The binder covered a largely helical face of an ANTAR domain-containing protein from Actinomycetes, where exposed leucines and alanines lay among histidines and charged side chains. Nothing was tested at the bench: the structures and all changes in binding were model predictions.

Target sequence: MSTPGGENPNQRGQPSTQDTGTTAALDELAGRLAEAARGMQKQLDPQQVLDRVVSLAVAMVPGADEATITMVRARRHVYSAAATGDLAAWFDVLQNETGQGPCLDAMWQQQTVRVDDLAADPRWPVLGPRAGERGVGSMLCLQLFVHEDTLGALDLLAHERSAFTDESEHVGLLLASHAAIAVADAQKLEHAATALANRDIIGQAKGILMERFKITADQAFDVLARVSQDANRKLHAVAEDLTRTGTLDR

Starting minibinder: MTLDMLLEFIKDSKDVKQEENDKYIYVSVYSDSGEVEYSFRKGSKEFAGVIMTNKDGKVLMQKSYD

The predicted pose of the binder on its target:
Amino acid sequence: MSTPGGENPNQRGQPSTQDTGTTAALDELAGRLAEAARGMQKQLDPQQVLDRVVSLAVAMVPGADEATITMVRARRHVYSAAATGDLAAWFDVLQNETGQGPCLDAMWQQQTVRVDDLAADPRWPVLGPRAGERGVGSMLCLQLFVHEDTLGALDLLAHERSAFTDESEHVGLLLASHAAIAVADAQKLEHAATALANRDIIGQAKGILMERFKITADQAFDVLARVSQDANRKLHAVAEDLTRTGTLDR
Amino acid sequence: MTLDMLLEFIKDSKDVKQEENDKYIYVSVYSDSGEVEYSFRKGSKEFAGVIMTNKDGKVLMQKSYD
Repeated sequence: MSTPGGENPNQRGQPSTQDTGTTAALDELAGRLAEAARGMQKQLDPQQVLDRVVSLAVAMVPGADEATITMVRARRHVYSAAATGDLAAWFDVLQNETGQGPCLDAMWQQQTVRVDDLAADPRWPVLGPRAGERGVGSMLCLQLFVHEDTLGALDLLAHERSAFTDESEHVGLLLASHAAIAVADAQKLEHAATALANRDIIGQAKGILMERFKITADQAFDVLARVSQDANRKLHAVAEDLTRTGTLDR
Repeated sequence: MTLDMLLEFIKDSKDVKQEENDKYIYVSVYSDSGEVEYSFRKGSKEFAGVIMTNKDGKVLMQKSYD
């Protein structure tokens, strides 16, 4: 018959494997989050940033099966700017059709919306049962403010009810906040590149007019500006047409 | 989410400021487009909230736990 570990080597000095395992799991999550942040910061195209955000949300937010970024333009046109799959994209169509949904509420209320049982939630009596029938059990929606006049939300969908936890919210908020900054920075760079290209094409057009009509650069600009105003067209578009066709026309 | 997880997530960020008071540790990440401030409880190092503001100081997103 075994003397129970009465010498108590079993009680003495056992390291806590839970502490070690928990620390290692947290370190791995932190490393994946750091890699995700670096990838988002490298993107220069705002669409590429959005696509990466939804992919990372599914990979990193506990409980997420699919993700979408839902946008609303100033006139309440709801669309999906990025989605990981057909269910997520369809959900944005449903929100647009019904005029209700947790993503819309997150954007309008400027808060996180967590839904443990979408089909039974009284907040969305039309949308909820329909989404549940298609297999959306629970959701987590986080405001993602991409531009001053455009509202957006990062939306996480799960097939199971009650799939999202406090950790899901915390990781989601981290991703949403960094994604919003990364998209804004990418849009700033894209706008600067467009402005530079426009200045270049206008300069080319001025050169053509200077040589053709033997006028100064200022006079050539005035000609382009006059044509732009008379035709109600953007100056760079007039300049581009001249550069392409050799004609100053409507 | 803990302070250490955030610090690893932002370790390559260029413009970060950390402050603290008796109860909270605040980590702010700045960019040309605005800032995000994260808060953590000092003892437990657990996440307590986030505030995102644009360059004009308008709050774009906010969540607190407590």

At the start, the binder's first helix lay against target A30, A34 and L174, while its strands crossed target L173, S177 and I181. Each mutant was built on the incumbent, the best design up to that point.

## Mutant 1: the C-terminal end

The binder with K63→Y and Y65→V was predicted to underperform the incumbent badly. Both original residues had rested on target L173, and Y65 had also contacted target H170 and hydrogen-bonded to E169. Valine lacks that reach and hydroxyl, a plausible cost, but the mutant could not be docked reliably.

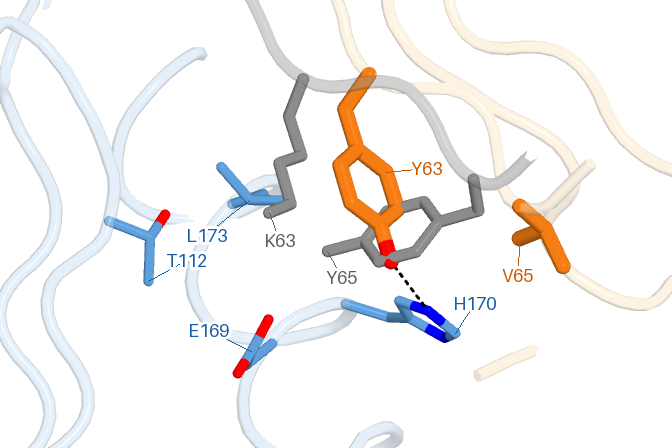
K63→Y and Y65→V near target E169, H170 and L173, with old side chains gray, new ones orange and the target blue. Here and below, any dashes link polar atoms that lie close in one sampled model; the description keeps to bonds found in a majority of the models.

## Mutant 2: a loop lysine

Our calculations indicated that K55→S was roughly neutral toward complex formation. Neither side chain made lasting contact with the target. The binder shifted, its S33 gaining contacts with target A184 and D185 as its L60 left target F145. K55 stayed.

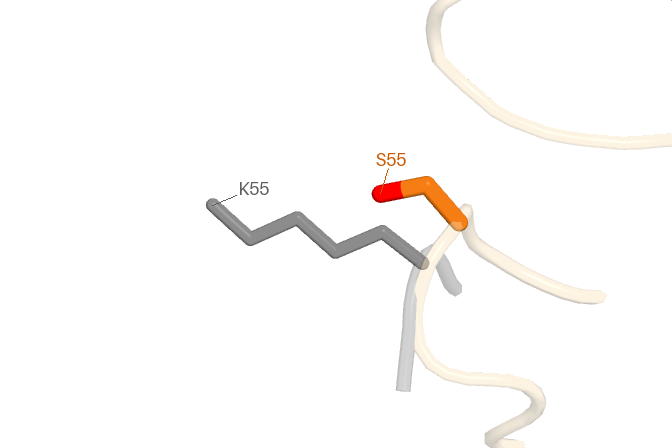
K55→S, with no target residue close enough to draw.

## Mutant 3: the fifth strand

Given Q62→W and K63→R, the variant was expected to fall short of the incumbent in binding. Arginine kept the contact with target L173 and added a salt bridge to E169, while tryptophan, replacing an unengaged glutamine, only grazed target Q110. These contacts did not explain the decline.

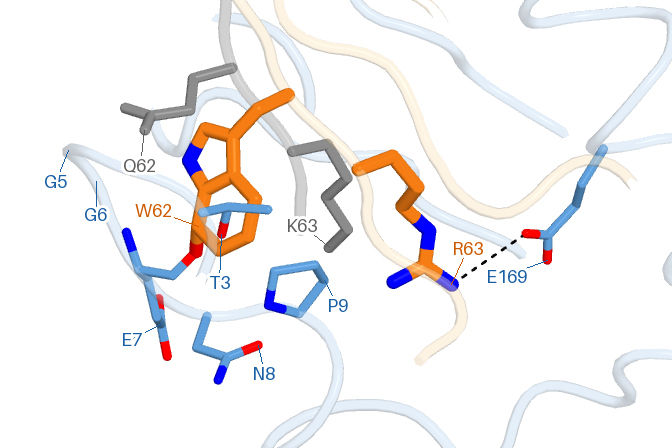
Q62→W and K63→R with target E169 and N-terminal residues including E7 and P9.

## Mutant 4: the N-terminus, a loop and a strand

Carrying M1→D, S13→Y and L60→M, the binder was predicted to underperform the incumbent. M1 had lain against target H170 and L174 and made a backbone hydrogen bond to E167; aspartate kept none of this. In a shifted pose, the new tyrosine reached target H178 and the new methionine still met F145. Losing M1's nonpolar packing may have outweighed the gains.

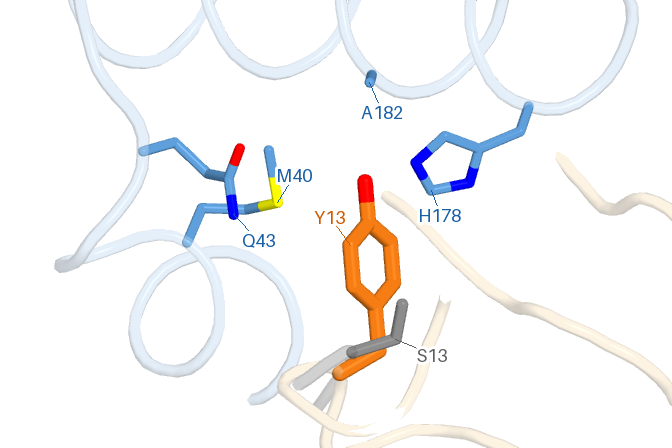
S13→Y near target M40, Q43 and H178, with the old binder laid onto the new pose.

## Mutant 5: two phenylalanines and a serine

Calculations indicated that F9→L, S33→N and F47→L strongly disfavored complex formation. F9 had nestled among target L33, A37, L174 and H178, F47 had covered target H170, and S33 had hydrogen-bonded to target D185. No dependable pose emerged. Leucines may have been too small to replace the rings.

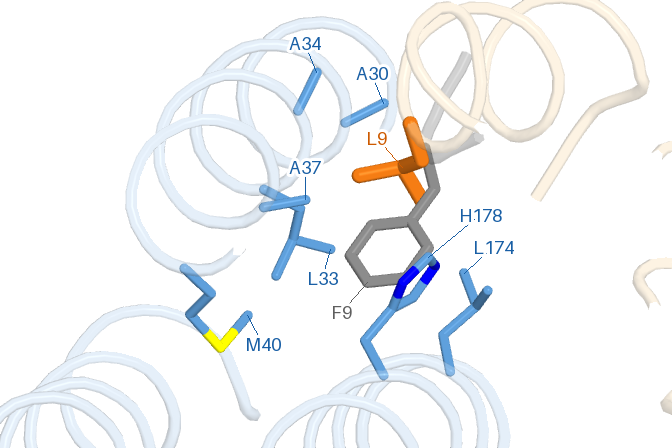
F9→L among target L33, A37, L174 and H178.

## Mutant 6: a loop aspartate and a strand valine

With D32→N and V50→A, the variant was expected to bind less well than the incumbent. Neutral asparagine could not keep D32's salt bridge to target K188, and alanine offered less surface where V50 had met target L173. Either might have mattered, as the mutant's placement was uncertain.

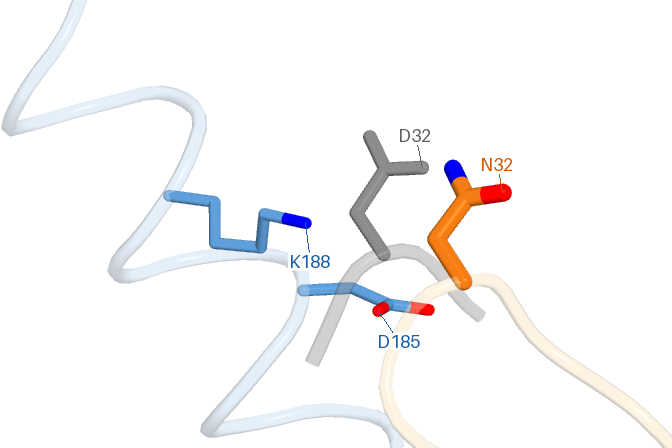
D32→N beside target D185 and K188.

## Mutant 7: the first helix and two loops

The binder bearing E8→D, S13→I and F47→L was predicted to underperform the incumbent by a wide margin. E8 had leaned on target A34, which the shorter aspartate might not reach, and S13 had had no regular partner. The model found no convincing pose. F47→L had now featured in two steep declines, casting suspicion on it without isolating it.

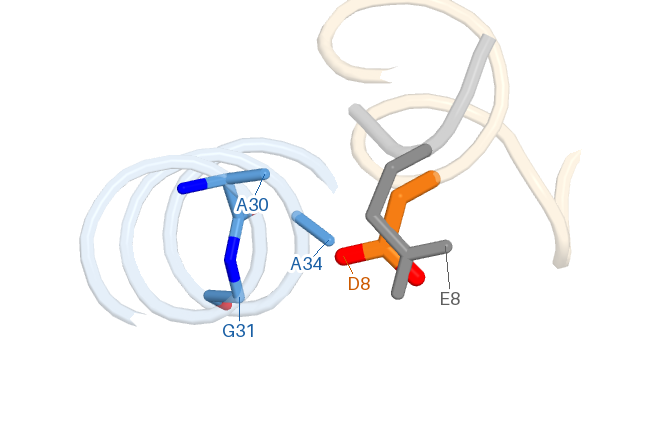
E8→D beside target A30, G31 and A34.

## Mutant 8: a loop and the third strand

We calculated that K11→Q and Y38→K heavily disfavored the complex. Glutamine removed a positive charge near target R38, in principle a relief. Binder Y38, however, had packed against target L174 and hydrogen-bonded to S177 and H178. A flexible, charged lysine probably suited that partly buried site poorly, though no trustworthy pose was available to check.

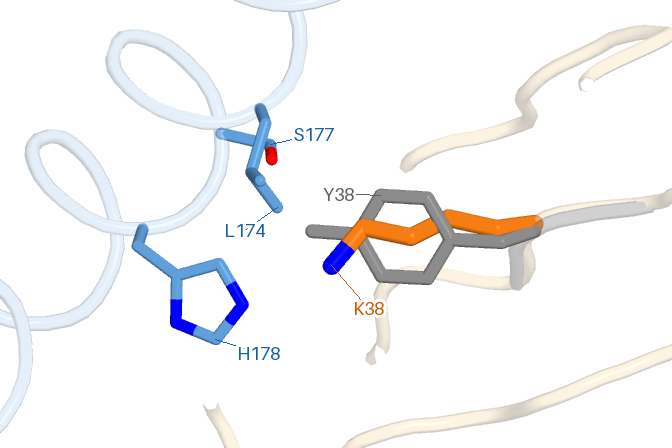
Y38→K near target L174, S177 and H178, laid onto the earlier design's pose.

## Mutant 9: position 10 in the first helix

Given I10→F, the variant was expected to surpass the incumbent in binding. Isoleucine had only brushed target H178, whereas phenylalanine settled against both H178 and L174, apparently filling space the shorter residue had left open. Binder S33 also gained backbone hydrogen bonds with target D185. This mutant became the incumbent.

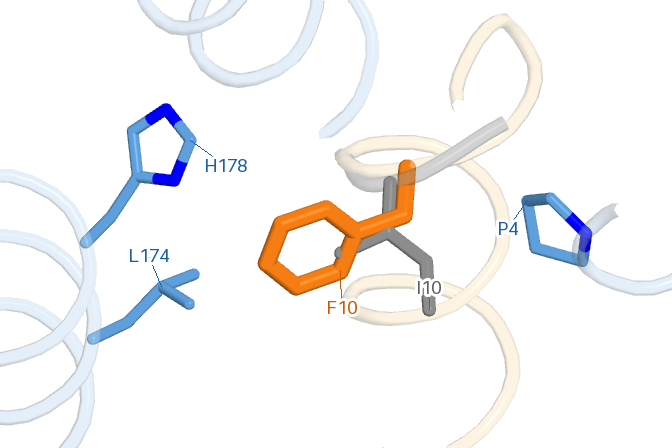
I10→F beside target L174 and H178.

## Mutant 10: a loop and the fifth strand

The binder with D32→P and M61→Q was predicted to bind more weakly than the new incumbent. Position 32 now made only glancing contact with target D185 and K188, as either aspartate or proline. Glutamine traded M61's packing on target Q143 and S177 for a hydrogen bond to the Q143 backbone, perhaps a poor exchange for a nonpolar contact.

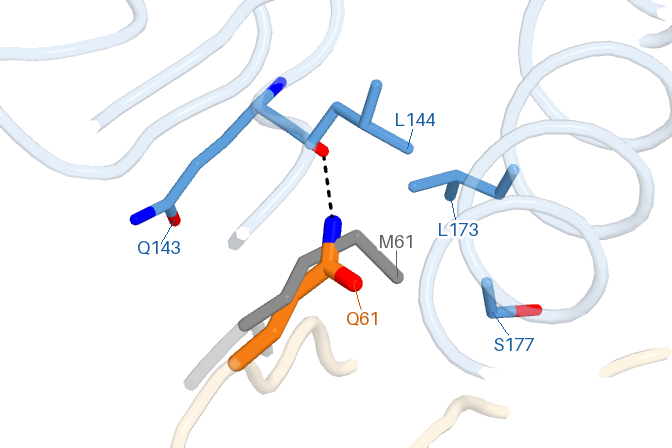
M61→Q near target Q143, L144, L173 and S177.

## Mutant 11: three nonpolar residues

Our calculations indicated that M1→R, F10→Y and F47→R sharply disfavored complex formation. Together, the originals had covered target H170, L173, L174 and H178. Two charges and a hydroxyl would be costly to bury there, but without a credible pose the cause remained an inference.

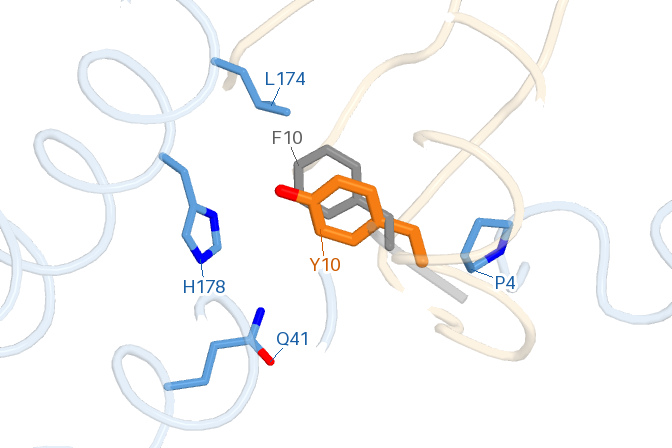
F10→Y near target Q41, L174 and H178, laid onto the earlier design's pose.

## Mutant 12: two conservative changes

Given D12→E and Y38→F, the variant was expected to fall far short of the incumbent. Glutamate still touched target R38 but lost D12's salt bridge to it. Phenylalanine stayed on target L174 but lacked the hydroxyl that had bonded to S177. The binder also moved, and its S33 lost backbone hydrogen bonds with target D185. Precise polar geometry seemed to matter, though the two changes could not be separated.

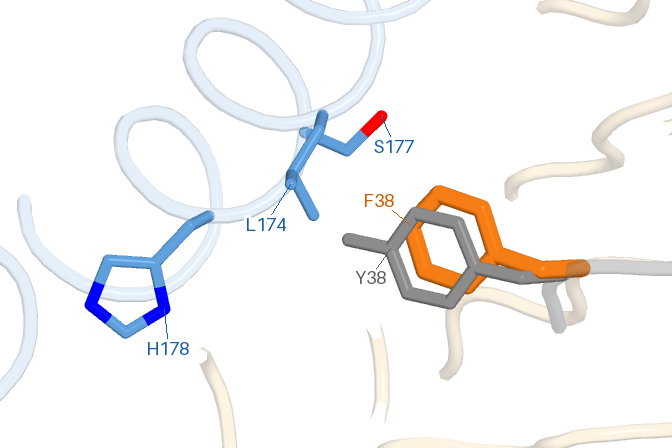
Y38→F beside target L174, S177 and H178.

## Mutant 13: two methionines and an aspartate

The binder with M5→F, D32→P and M52→L was predicted to outbind the incumbent. M5 had contacted target L26, L29 and A30; phenylalanine kept A30 and reached target M60 and L174, plausibly extending the hydrophobic cluster. Proline again sat loosely by target D185 and K188. Leucine retained only target I181, giving up F145, S177 and A180, and binder V36 lost touch with I181. All three changes were kept, with none individually credited.

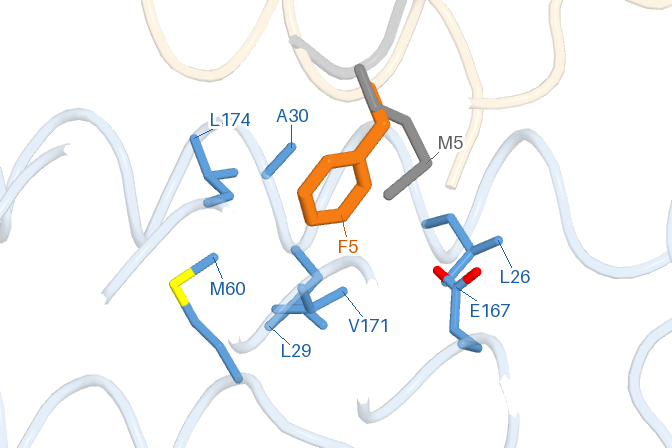
M5→F among target L26, L29, A30, M60 and L174.

## Mutant 14: the first helix and second strand

Calculations indicated that D4→P and S31→M disfavored complex formation. Methionine exchanged S31's hydrogen bond to target D185 for packing against H178 and I181. Position 4 stayed clear of the target, although proline could have disturbed the binder's helix. Either effect might have been responsible.

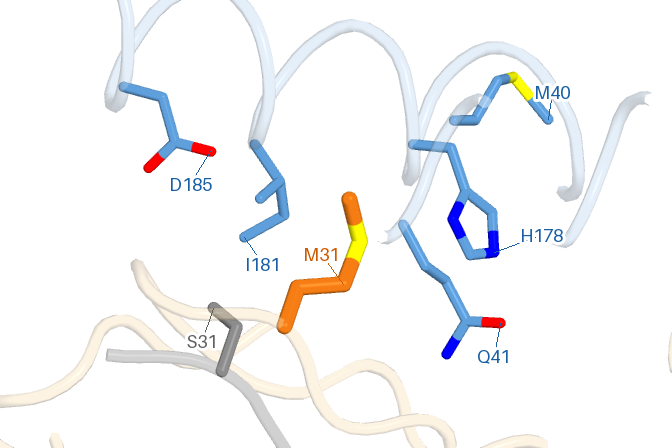
S31→M near target H178, I181 and D185.

## Mutant 15: a loop and a strand valine

With K14→P and V36→I, the variant was expected to exceed the incumbent in binding. Isoleucine, one carbon larger than valine, kept target S177 and regained I181, while binder M61 picked up target A176. Position 14 remained unengaged, though proline may have stiffened its loop. Both changes were carried forward.

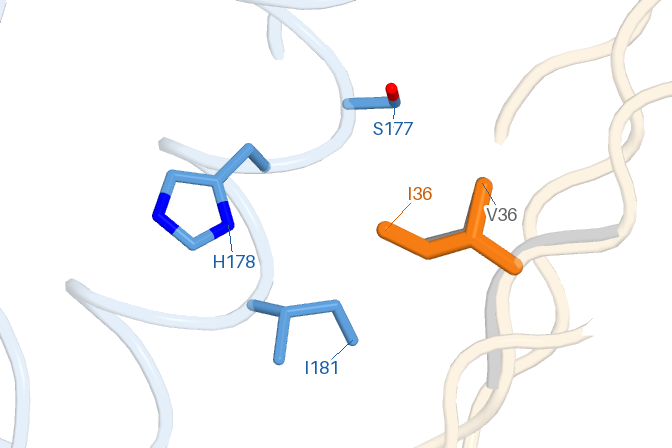
V36→I beside target S177, H178 and I181.

## What the predictions favored

Mutant 15 was the best design overall, combining M5→F, I10→F, K14→P, D32→P, V36→I and M52→L. It had a confidently modelled interface and was predicted to bind far better than the starting binder.

Final minibinder: MTLDFLLEFFKDSPDVKQEENDKYIYVSVYSPSGEIEYSFRKGSKEFAGVILTNKDGKVLMQKSYD

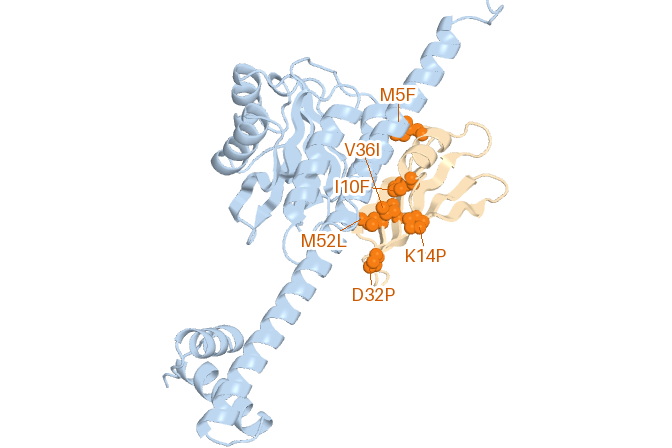
The final complex, with the target pale blue, the binder pale orange and changed side chains as orange spheres.

The predictions favored phenylalanines at binder positions 5, 9 and 10 around target L174, with I10→F the only gain traced to a single change. They also favored M1, F47, V50 and Y65 over target H170 and L173, and nonpolar I36, L52 and M61 along target A176, S177 and I181.

The polar contacts worth preserving appeared to be binder Y38 with target S177, Y65 with E169, D12 with R38, and S31 and S33 with D185. The changes to avoid, on evidence from combined mutants, were those that shrank the aromatic side chains, put charges on the nonpolar patch or disturbed these polar pairs.